Student: The target is a putative tRNA (cytidine(34)-2'-O)-methyltransferase from a Planctomycetota bacterium.

Target sequence: MHLVLVHPEIPNNTGCIGRLAVGLGLPLHLVQPIGFSLEDKYLKRAGLDYWSKVDLRLHENWSACLKSLGATTERLHFFTARGGTSLFDVGFSKDAILVFGGESQGLPAEILDAFPSQRVRIPIKNEIRSLNIADAVCLAAYTALVSAEMPLP

Starting minibinder: RSEEVERFLEELKRIMDEAVEDFDPDDPDIEQALFDRLKDVYKEQAPDDDEEYRQAFLEAFRYGMDRLDER

Predicted complex (target, then binder):
Amino acid sequence: MHLVLVHPEIPNNTGCIGRLAVGLGLPLHLVQPIGFSLEDKYLKRAGLDYWSKVDLRLHENWSACLKSLGATTERLHFFTARGGTSLFDVGFSKDAILVFGGESQGLPAEILDAFPSQRVRIPIKNEIRSLNIADAVCLAAYTALVSAEMPLP
Amino acid sequence: RSEEVERFLEELKRIMDEAVEDFDPDDPDIEQALFDRLKDVYKEQAPDDDEEYRQAFLEAFRYGMDRLDER
């Protein structure tokens, strides 16, 4: 199972997700452009003692990420508020690739439009527009691990 | 960088100065709150797909985080 952040912009959120990825034993993929340096003090602070332990994989662009993973359509899951299957109705496999967008604009429309059947929605009340990305990744990763019947740490 | 982009950056920095004083320093989501404050202005005022405006937005956000960290 893989976690992918496409164009992350807030170093604090990425640092928290890195800590989660270490705790779950999952690779973390970042797709450039990224809104901060990987040496960013706020990134490292949010990652605590664990950022250096992240199985970090950088990709120049989305196409490079797909090629590196040998990704098939069925493995890809794109988290978006713009429609899609409810998170709790998705059947995740052990080799699932969980894909999240940046904080300002979410996933690029060209990525979502290329895989319209693979969009996943996290159900929330209309009281808020969206979850913080670190919270969304945490919820999605645990749901997917349980659905895939993977051993929890 | 153009004079227009410089004015945009200075406006965003002024917004960050105000937000740092107004926001609860103990808010666990303060970085996201600062980001969202700028995002609304950025989406309203910046031209689509303008790299100079995007860099100014990210620079202003960094400025706000640094102001918060120095308190």
């Amino acid at each position: 199972m893989h976690l992918v952040l496409v164009h992350p912009e807030i170093p604090n959120n990425t640092g928290c997700i890195g800590r989660l990825a270490v705790g779950l034993g999952l690779p973390l993929h970042l797709v450039q452009p990224i809104g901060f340096s990987l040496e960013d003090k706020y990134l490292k602070r949010a990652g605590l003692d664990y950022w250096s332990k992240v199985d970090l994989r950088l990709h120049e662009n989305w196409s490079a990420c797909l090629k590196s993973l040998g990704a098939t359509t069925e493995r890809l899951h794109f988290f978006t508020a713009r429609g899609g299957t409810s998170l709790f109705d998705v059947g995740f496999s052990k080799d699932a690739i969980l894909v999240f967008g940046g904080e300002s604009q979410g996933l690029p429309a060209e990525i979502l439009d290329a895989f319209p059947s693979q969009r996943v929605r996290i159900p929330i009340k209309n009281e808020i527009r969206s979850l913080n990305i670190a919270d969304a990744v945490c919820l999605a990763a645990y749901t997917a691990l349980v659905s895939a019947e993977m051993p929890l740490p | 960088r153009s004079e227009e982009v410089e004015r945009f950056l200075e406006e965003l920095k002024r917004i960050m100065d105000e937000a740092v004083e107004d926001f609860d320093p103990d808010d666990p989501d303060i970085e996201q709150a600062l980001f969202d404050r700028l995002k609304d202005v950025y989406k309203e005022q910046a031209p689509d797909d303008d790299e100079e405006y995007r860099q100014a937005f990210l620079e202003a956000f960094r400025y706000g985080m640094d102001r918060l960290d120095e308190r």

Tutor: All the structures and binding effects we discuss are predicted by computer, and none is measured.

Student: What does Lys43Leu/Arg62His/Asp69Glu do to the binder?

Tutor: On helix 2, Lys43 hydrogen-bonds to the backbone of target Ser104. On helix 3, Arg62 forms a salt bridge with target Asp40, Asp69 pairs with target Lys41 and Arg45, and both lean against target Tyr42. The candidate is predicted to bind more weakly than the start. It has no reliable bound structure to single out a cause.

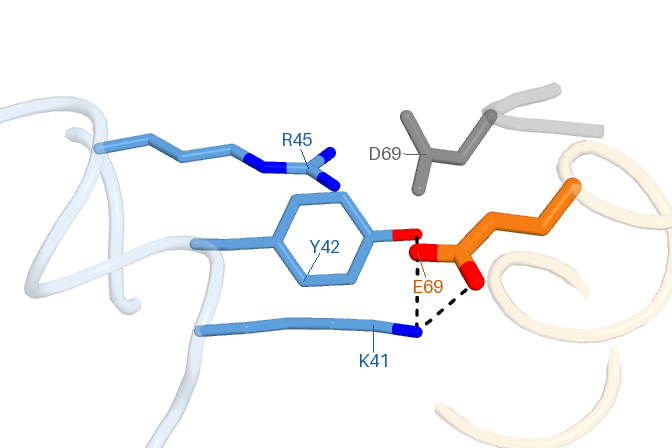
Asp69Glu, with the old side chain gray, the new one orange, and target Lys41, Tyr42 and Arg45 blue. These views use one predicted model apiece and draw its polar contacts as dashes; the text goes by what most predictions agree on, which may be fewer bonds.

Student: And Phe35Trp?

Tutor: Phe35, on helix 2, nestles among target Glu9, Ile10, Glu103 and Ser104. The mutation is predicted to be severely damaging. No dependable placement emerges, but the larger indole may not fit there.

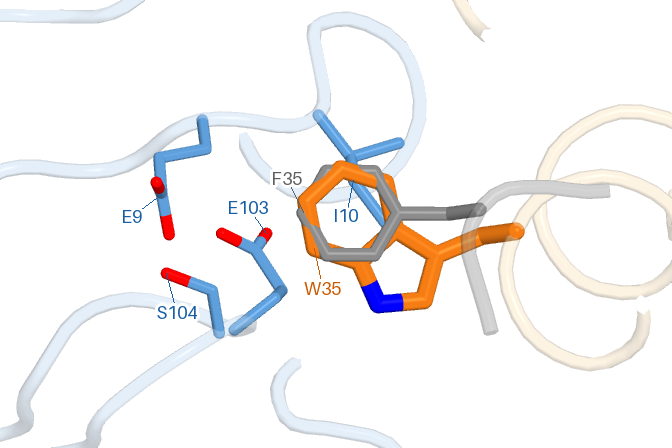
Phe35Trp beside target Glu9, Ile10, Glu103 and Ser104.

Student: What about Asp69Ile?

Tutor: This removes the acid that pairs with target Lys41 and Arg45, and it comes out behind in the prediction. The new contacts are uncertain; a branched hydrocarbon may suit those charged neighbours poorly.

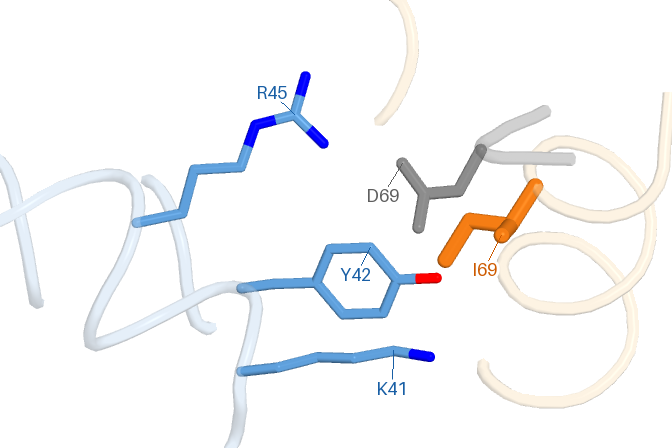
Asp69Ile near target Lys41, Tyr42 and Arg45.

Student: And Asp69Val?

Tutor: The same salt bridges are given up, and predicted binding is again weaker, with no trustworthy geometry. Valine also branches close to the backbone, which helices tend to disfavor.

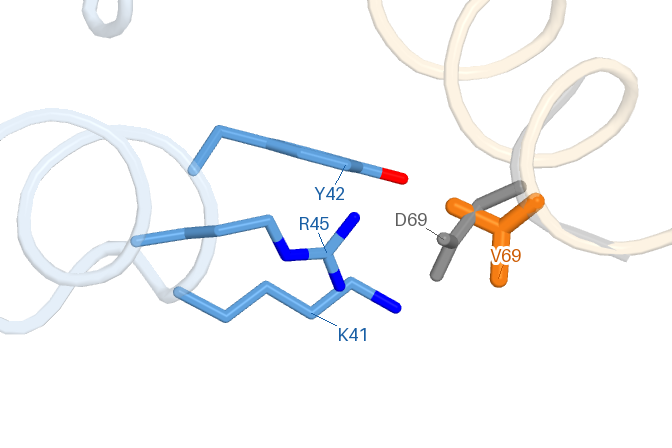
Asp69Val overlaid on the earlier design's pose, with target Lys41, Tyr42 and Arg45.

Student: How does Lys39Leu/Leu58Ile/Asp69Ser fare?

Tutor: Lys39, on helix 2, hydrogen-bonds to the backbone of target Glu103 and rests against target Ser104. Leu58, on helix 3, grazes target Gly35, and Asp69 has its salt bridges. The trio is predicted to destabilize the complex greatly. Leucine cannot make lysine's hydrogen bond, but without a reliable structure the cause stays open.

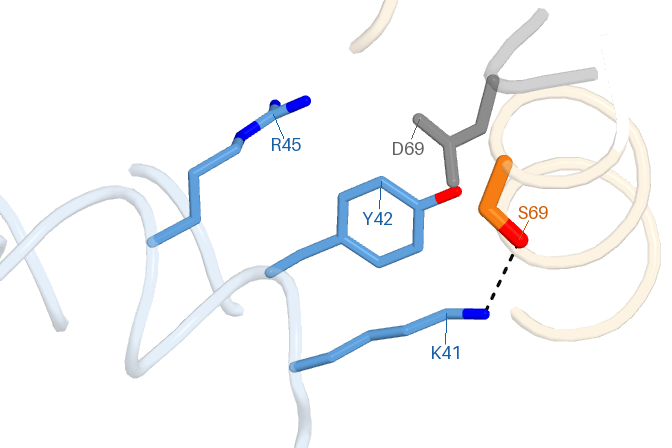
Asp69Ser near target Lys41, Tyr42 and Arg45.

Student: What happens with Glu31His/Lys43Leu/Arg62Tyr?

Tutor: Glu31, on helix 2, hydrogen-bonds to target Asn12, while Lys43 and Arg62 engage target Ser104 and Asp40. The candidate is predicted to bind more weakly. His31 lies against target Asn12 and Tyr42, Leu43 brushes target Arg129, and Tyr62 hydrogen-bonds to the backbones of target Glu9 and Gly35. Polar contacts also appear elsewhere, but binder Met65 and Asp66 lose their hydrogen bonds to target Tyr42. Those losses, with Arg62's salt bridge, may outweigh the gains.

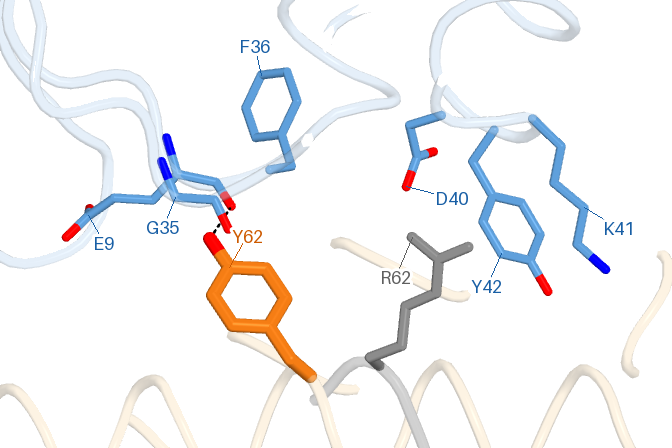
Arg62Tyr with target Glu9, Gly35, Asp40 and Tyr42.

Student: And Phe35Met/Lys39Glu/Arg62Val?

Tutor: Phe35 and Lys39 both meet target Glu103 and Ser104, and Arg62 pairs with target Asp40. This one falls far behind in the prediction, with no credible placement. An acid near target Glu103 could be repelled, though the lost ring and salt bridge could matter as much.

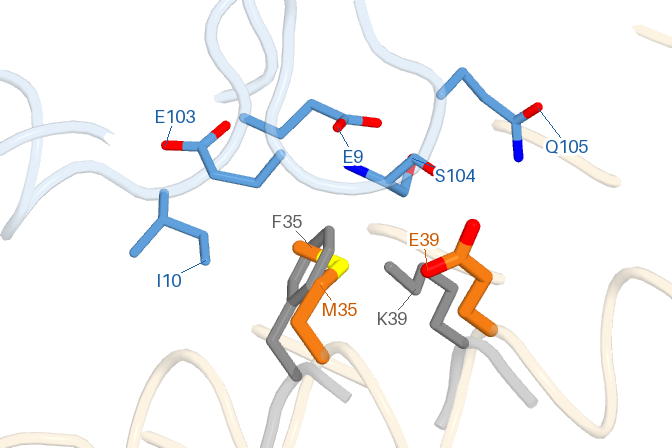
Phe35Met/Lys39Glu beside target Glu9, Ile10, Glu103 and Ser104.

Student: What about Phe23Leu?

Tutor: Phe23 sits in a binder loop, without lasting target contact. The mutation is predicted to be advantageous, so this candidate replaces the start as the incumbent. Leu23 makes no regular contact either, but binder Leu58 now settles against target Gly35. The effect may be indirect, and the contacts don't establish how.

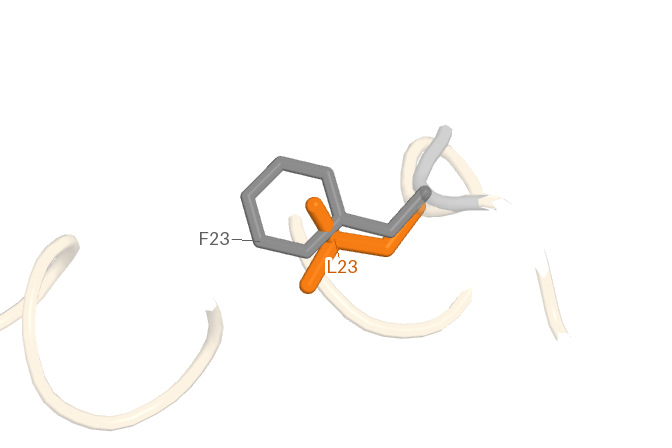
Phe23Leu, with no target residue close enough to draw.

Student: On that background, what does Glu31Lys/Asp40Gln/Asp69Met do?

Tutor: Glu31 bonds to target Asn12, the binder's own Asp40 on helix 2 pairs with target Arg129, and Asp69 with target Lys41 and Arg45. The candidate is predicted to bind far more weakly. Its contacts are unresolved, but shedding three acids and adding a lysine may be too much near those basic residues.

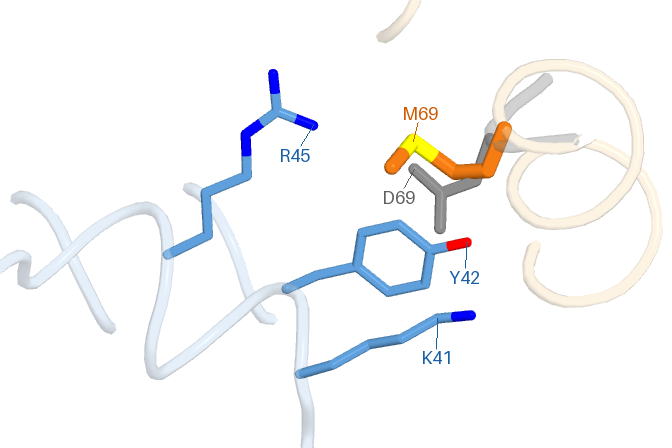
Asp69Met near target Lys41, Tyr42 and Arg45.

Student: And Glu31Asp/Phe35Ala/Phe61Leu?

Tutor: Glu31 reaches target Asn12, while Phe35 and helix 3's Phe61 both press on target Ile10. These mutations are predicted to destabilize the complex. All three smaller side chains only skim the target, and binder Gln32 loses its hydrogen bond to target Asn132. Looser packing is the likely explanation.

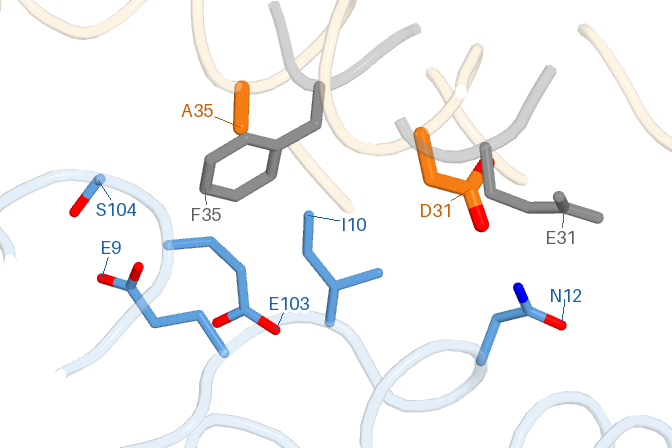
Glu31Asp/Phe35Ala with target Glu9, Ile10, Asn12, Glu103 and Ser104.

Student: How about Lys39His?

Tutor: Lys39 bonds to the backbone of target Glu103 and touches target Ser104. Histidine is predicted to be tolerated, with binding about unchanged, so the incumbent keeps lysine. His39 bonds to the Ser104 backbone instead. Binder Gln32 and Phe35 lose some contacts while polar ones form elsewhere, perhaps an even trade.

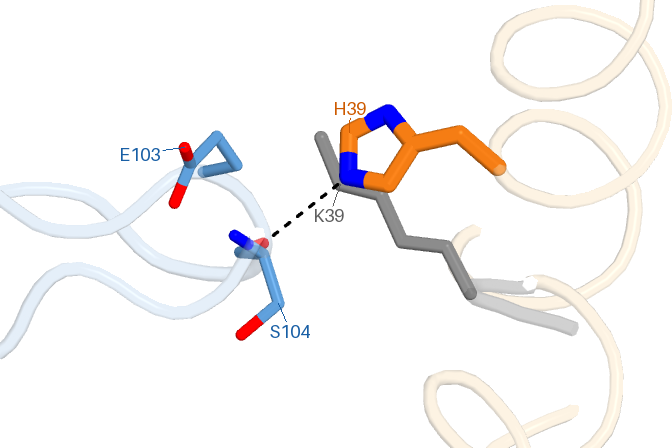
Lys39His beside target Glu103 and Ser104.

Student: What does Glu31Gln/Arg54Tyr/Leu58Met give?

Tutor: Glu31 bonds to target Asn12; on helix 3, Arg54 lies against target Pro33, and Leu58 against target Glu9 and Gly35. The candidate is predicted to bind more tightly and becomes the incumbent. Gln31 hydrogen-bonds to the backbone of target Asn12 and also touches target Ile10, Tyr54 hydrogen-bonds to target Glu9, and Met58 keeps leucine's partners. The added contacts plausibly help, though no mutation can be credited alone.

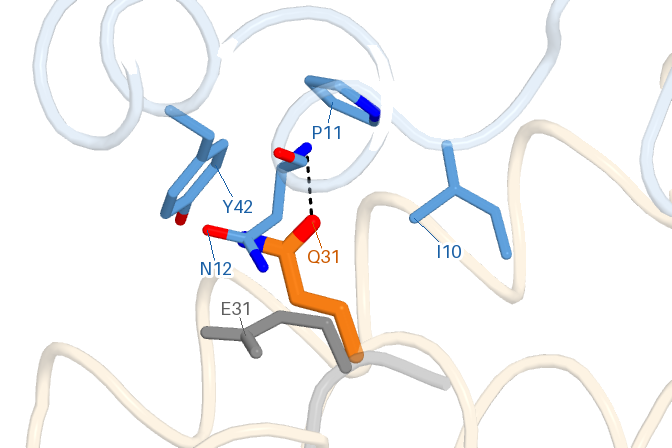
Glu31Gln with target Ile10, Pro11, Asn12 and Tyr42.

Student: And Tyr54Phe/Phe61Leu/Asp66Gln?

Tutor: Tyr54 bonds to target Glu9, Phe61 covers target Ile10, and Asp66, also on helix 3, bonds to target Tyr42. The set is predicted to be very damaging and leaves the bound geometry uncertain. The missing hydroxyl at 54 and reduced bulk at 61 could both contribute.

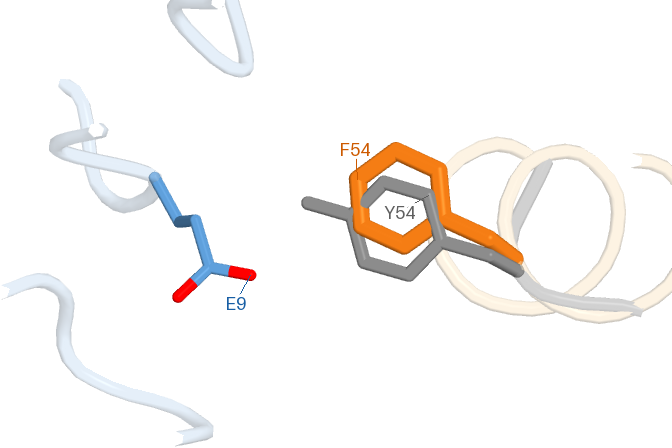
Tyr54Phe overlaid on the earlier design's pose, with target Glu9.

Student: What about Tyr42His/Phe57Tyr/Arg62Gly?

Tutor: The binder's own Tyr42, on helix 2, grazes target Gln105. Phe57, on helix 3, rests on target Ser104, and Arg62 holds target Asp40 and Tyr42. The candidate comes out far behind in the prediction. Tyr57 gains a hydrogen bond to target Ser104, but binder Lys43 loses its own, and neither His42 nor Gly62 keeps a lasting contact. Glycine may also loosen the helix.

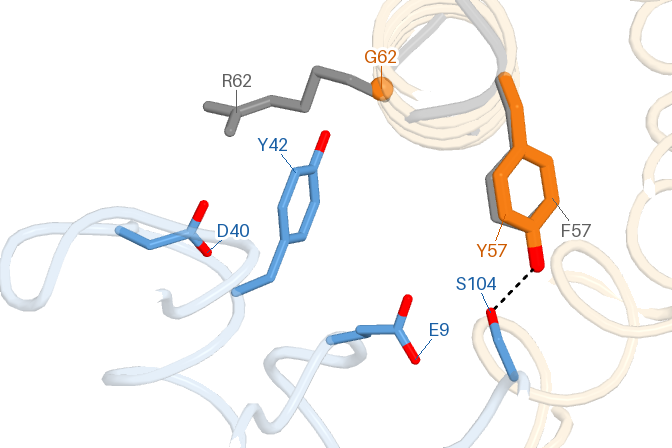
Phe57Tyr/Arg62Gly with target Glu9, Asp40, Tyr42 and Ser104.

Student: How does Lys43Leu/Leu68Ile/Asp69Ala do?

Tutor: Lys43 bonds to the backbone of target Ser104, and Leu68, on helix 3, has no regular target partner. Asp69 pairs with target Lys41 and Arg45 and bonds to target Tyr42. The combination is predicted to stabilize the complex and is carried forward. Leu43 lies against target Gln105, Ala69 against target Tyr42, and Ile68 stays unengaged. So those salt bridges are dispensable here. Small, helix-friendly alanine may fit where other replacements don't, but its effect isn't isolated.

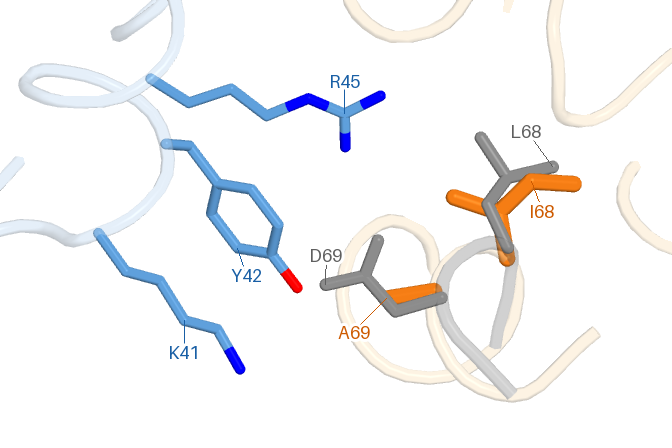
Leu68Ile/Asp69Ala near target Lys41, Tyr42 and Arg45.

Student: And Arg37Glu?

Tutor: Arg37, on helix 2, has no persistent target contact. The prediction comes out about level, and the incumbent stays. Glu37 finds no target partner either, which probably explains why reversing the charge matters little.

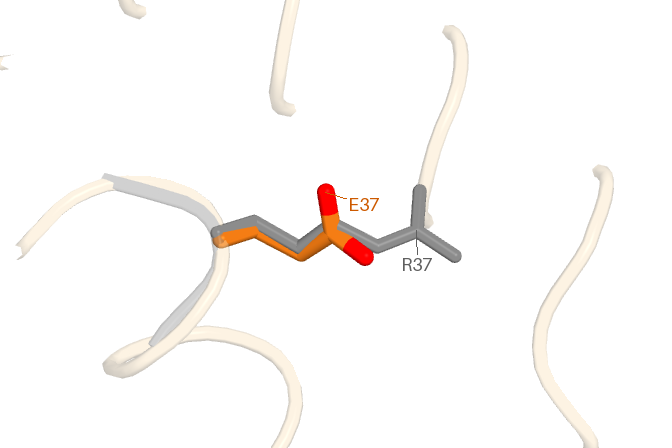
Arg37Glu, with no target residue near enough to show.

Student: Which design is best overall?

Tutor: The one carrying Phe23Leu/Glu31Gln/Lys43Leu/Arg54Tyr/Leu58Met/Leu68Ile/Asp69Ala. It is predicted to bind far more tightly than the start, with a confidently modelled interface.

Its sequence: RSEEVERFLEELKRIMDEAVEDLDPDDPDIQQALFDRLKDVYLEQAPDDDEEYYQAFMEAFRYGMDRIAER

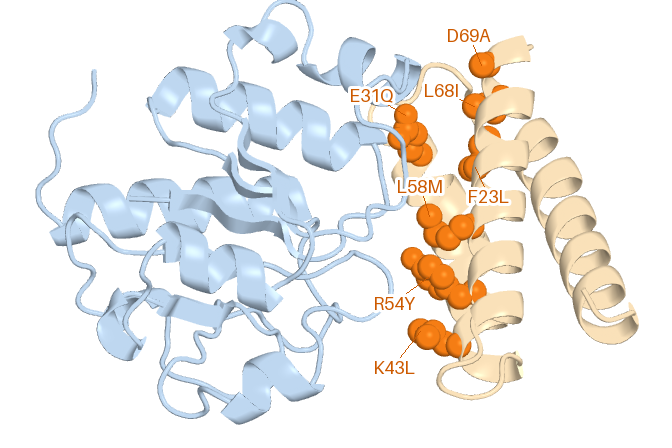
The whole final complex, with the target pale blue, the binder pale orange, and side chains that differ from the start as orange spheres.

Student: So what does this target want from a binder?

Tutor: The predictions favor phenylalanines at binder positions 35 and 61 around target Ile10, and Arg62 paired with target Asp40. They also favor hydrogen-bonding side chains: Gln31 for target Asn12, Tyr54 for target Glu9, and lysine or histidine at 39 for the backbone of target Glu103 or Ser104.

The best model also keeps Gln32 bonded to target Asn13 and Asn132, and binder Asp40 paired with target Arg129. Binder Met65, Asp66 and Ala69 gather around target Tyr42, while hydrophobic Leu43, Phe57 and Met58 cover target loops. Most of these choices are never varied alone, so their individual worth is uncertain.

The predictions argue against tryptophan at 35 and isoleucine or valine at 69. Less directly, they disfavor combinations that shrink Phe35 or Phe61, or replace Arg62.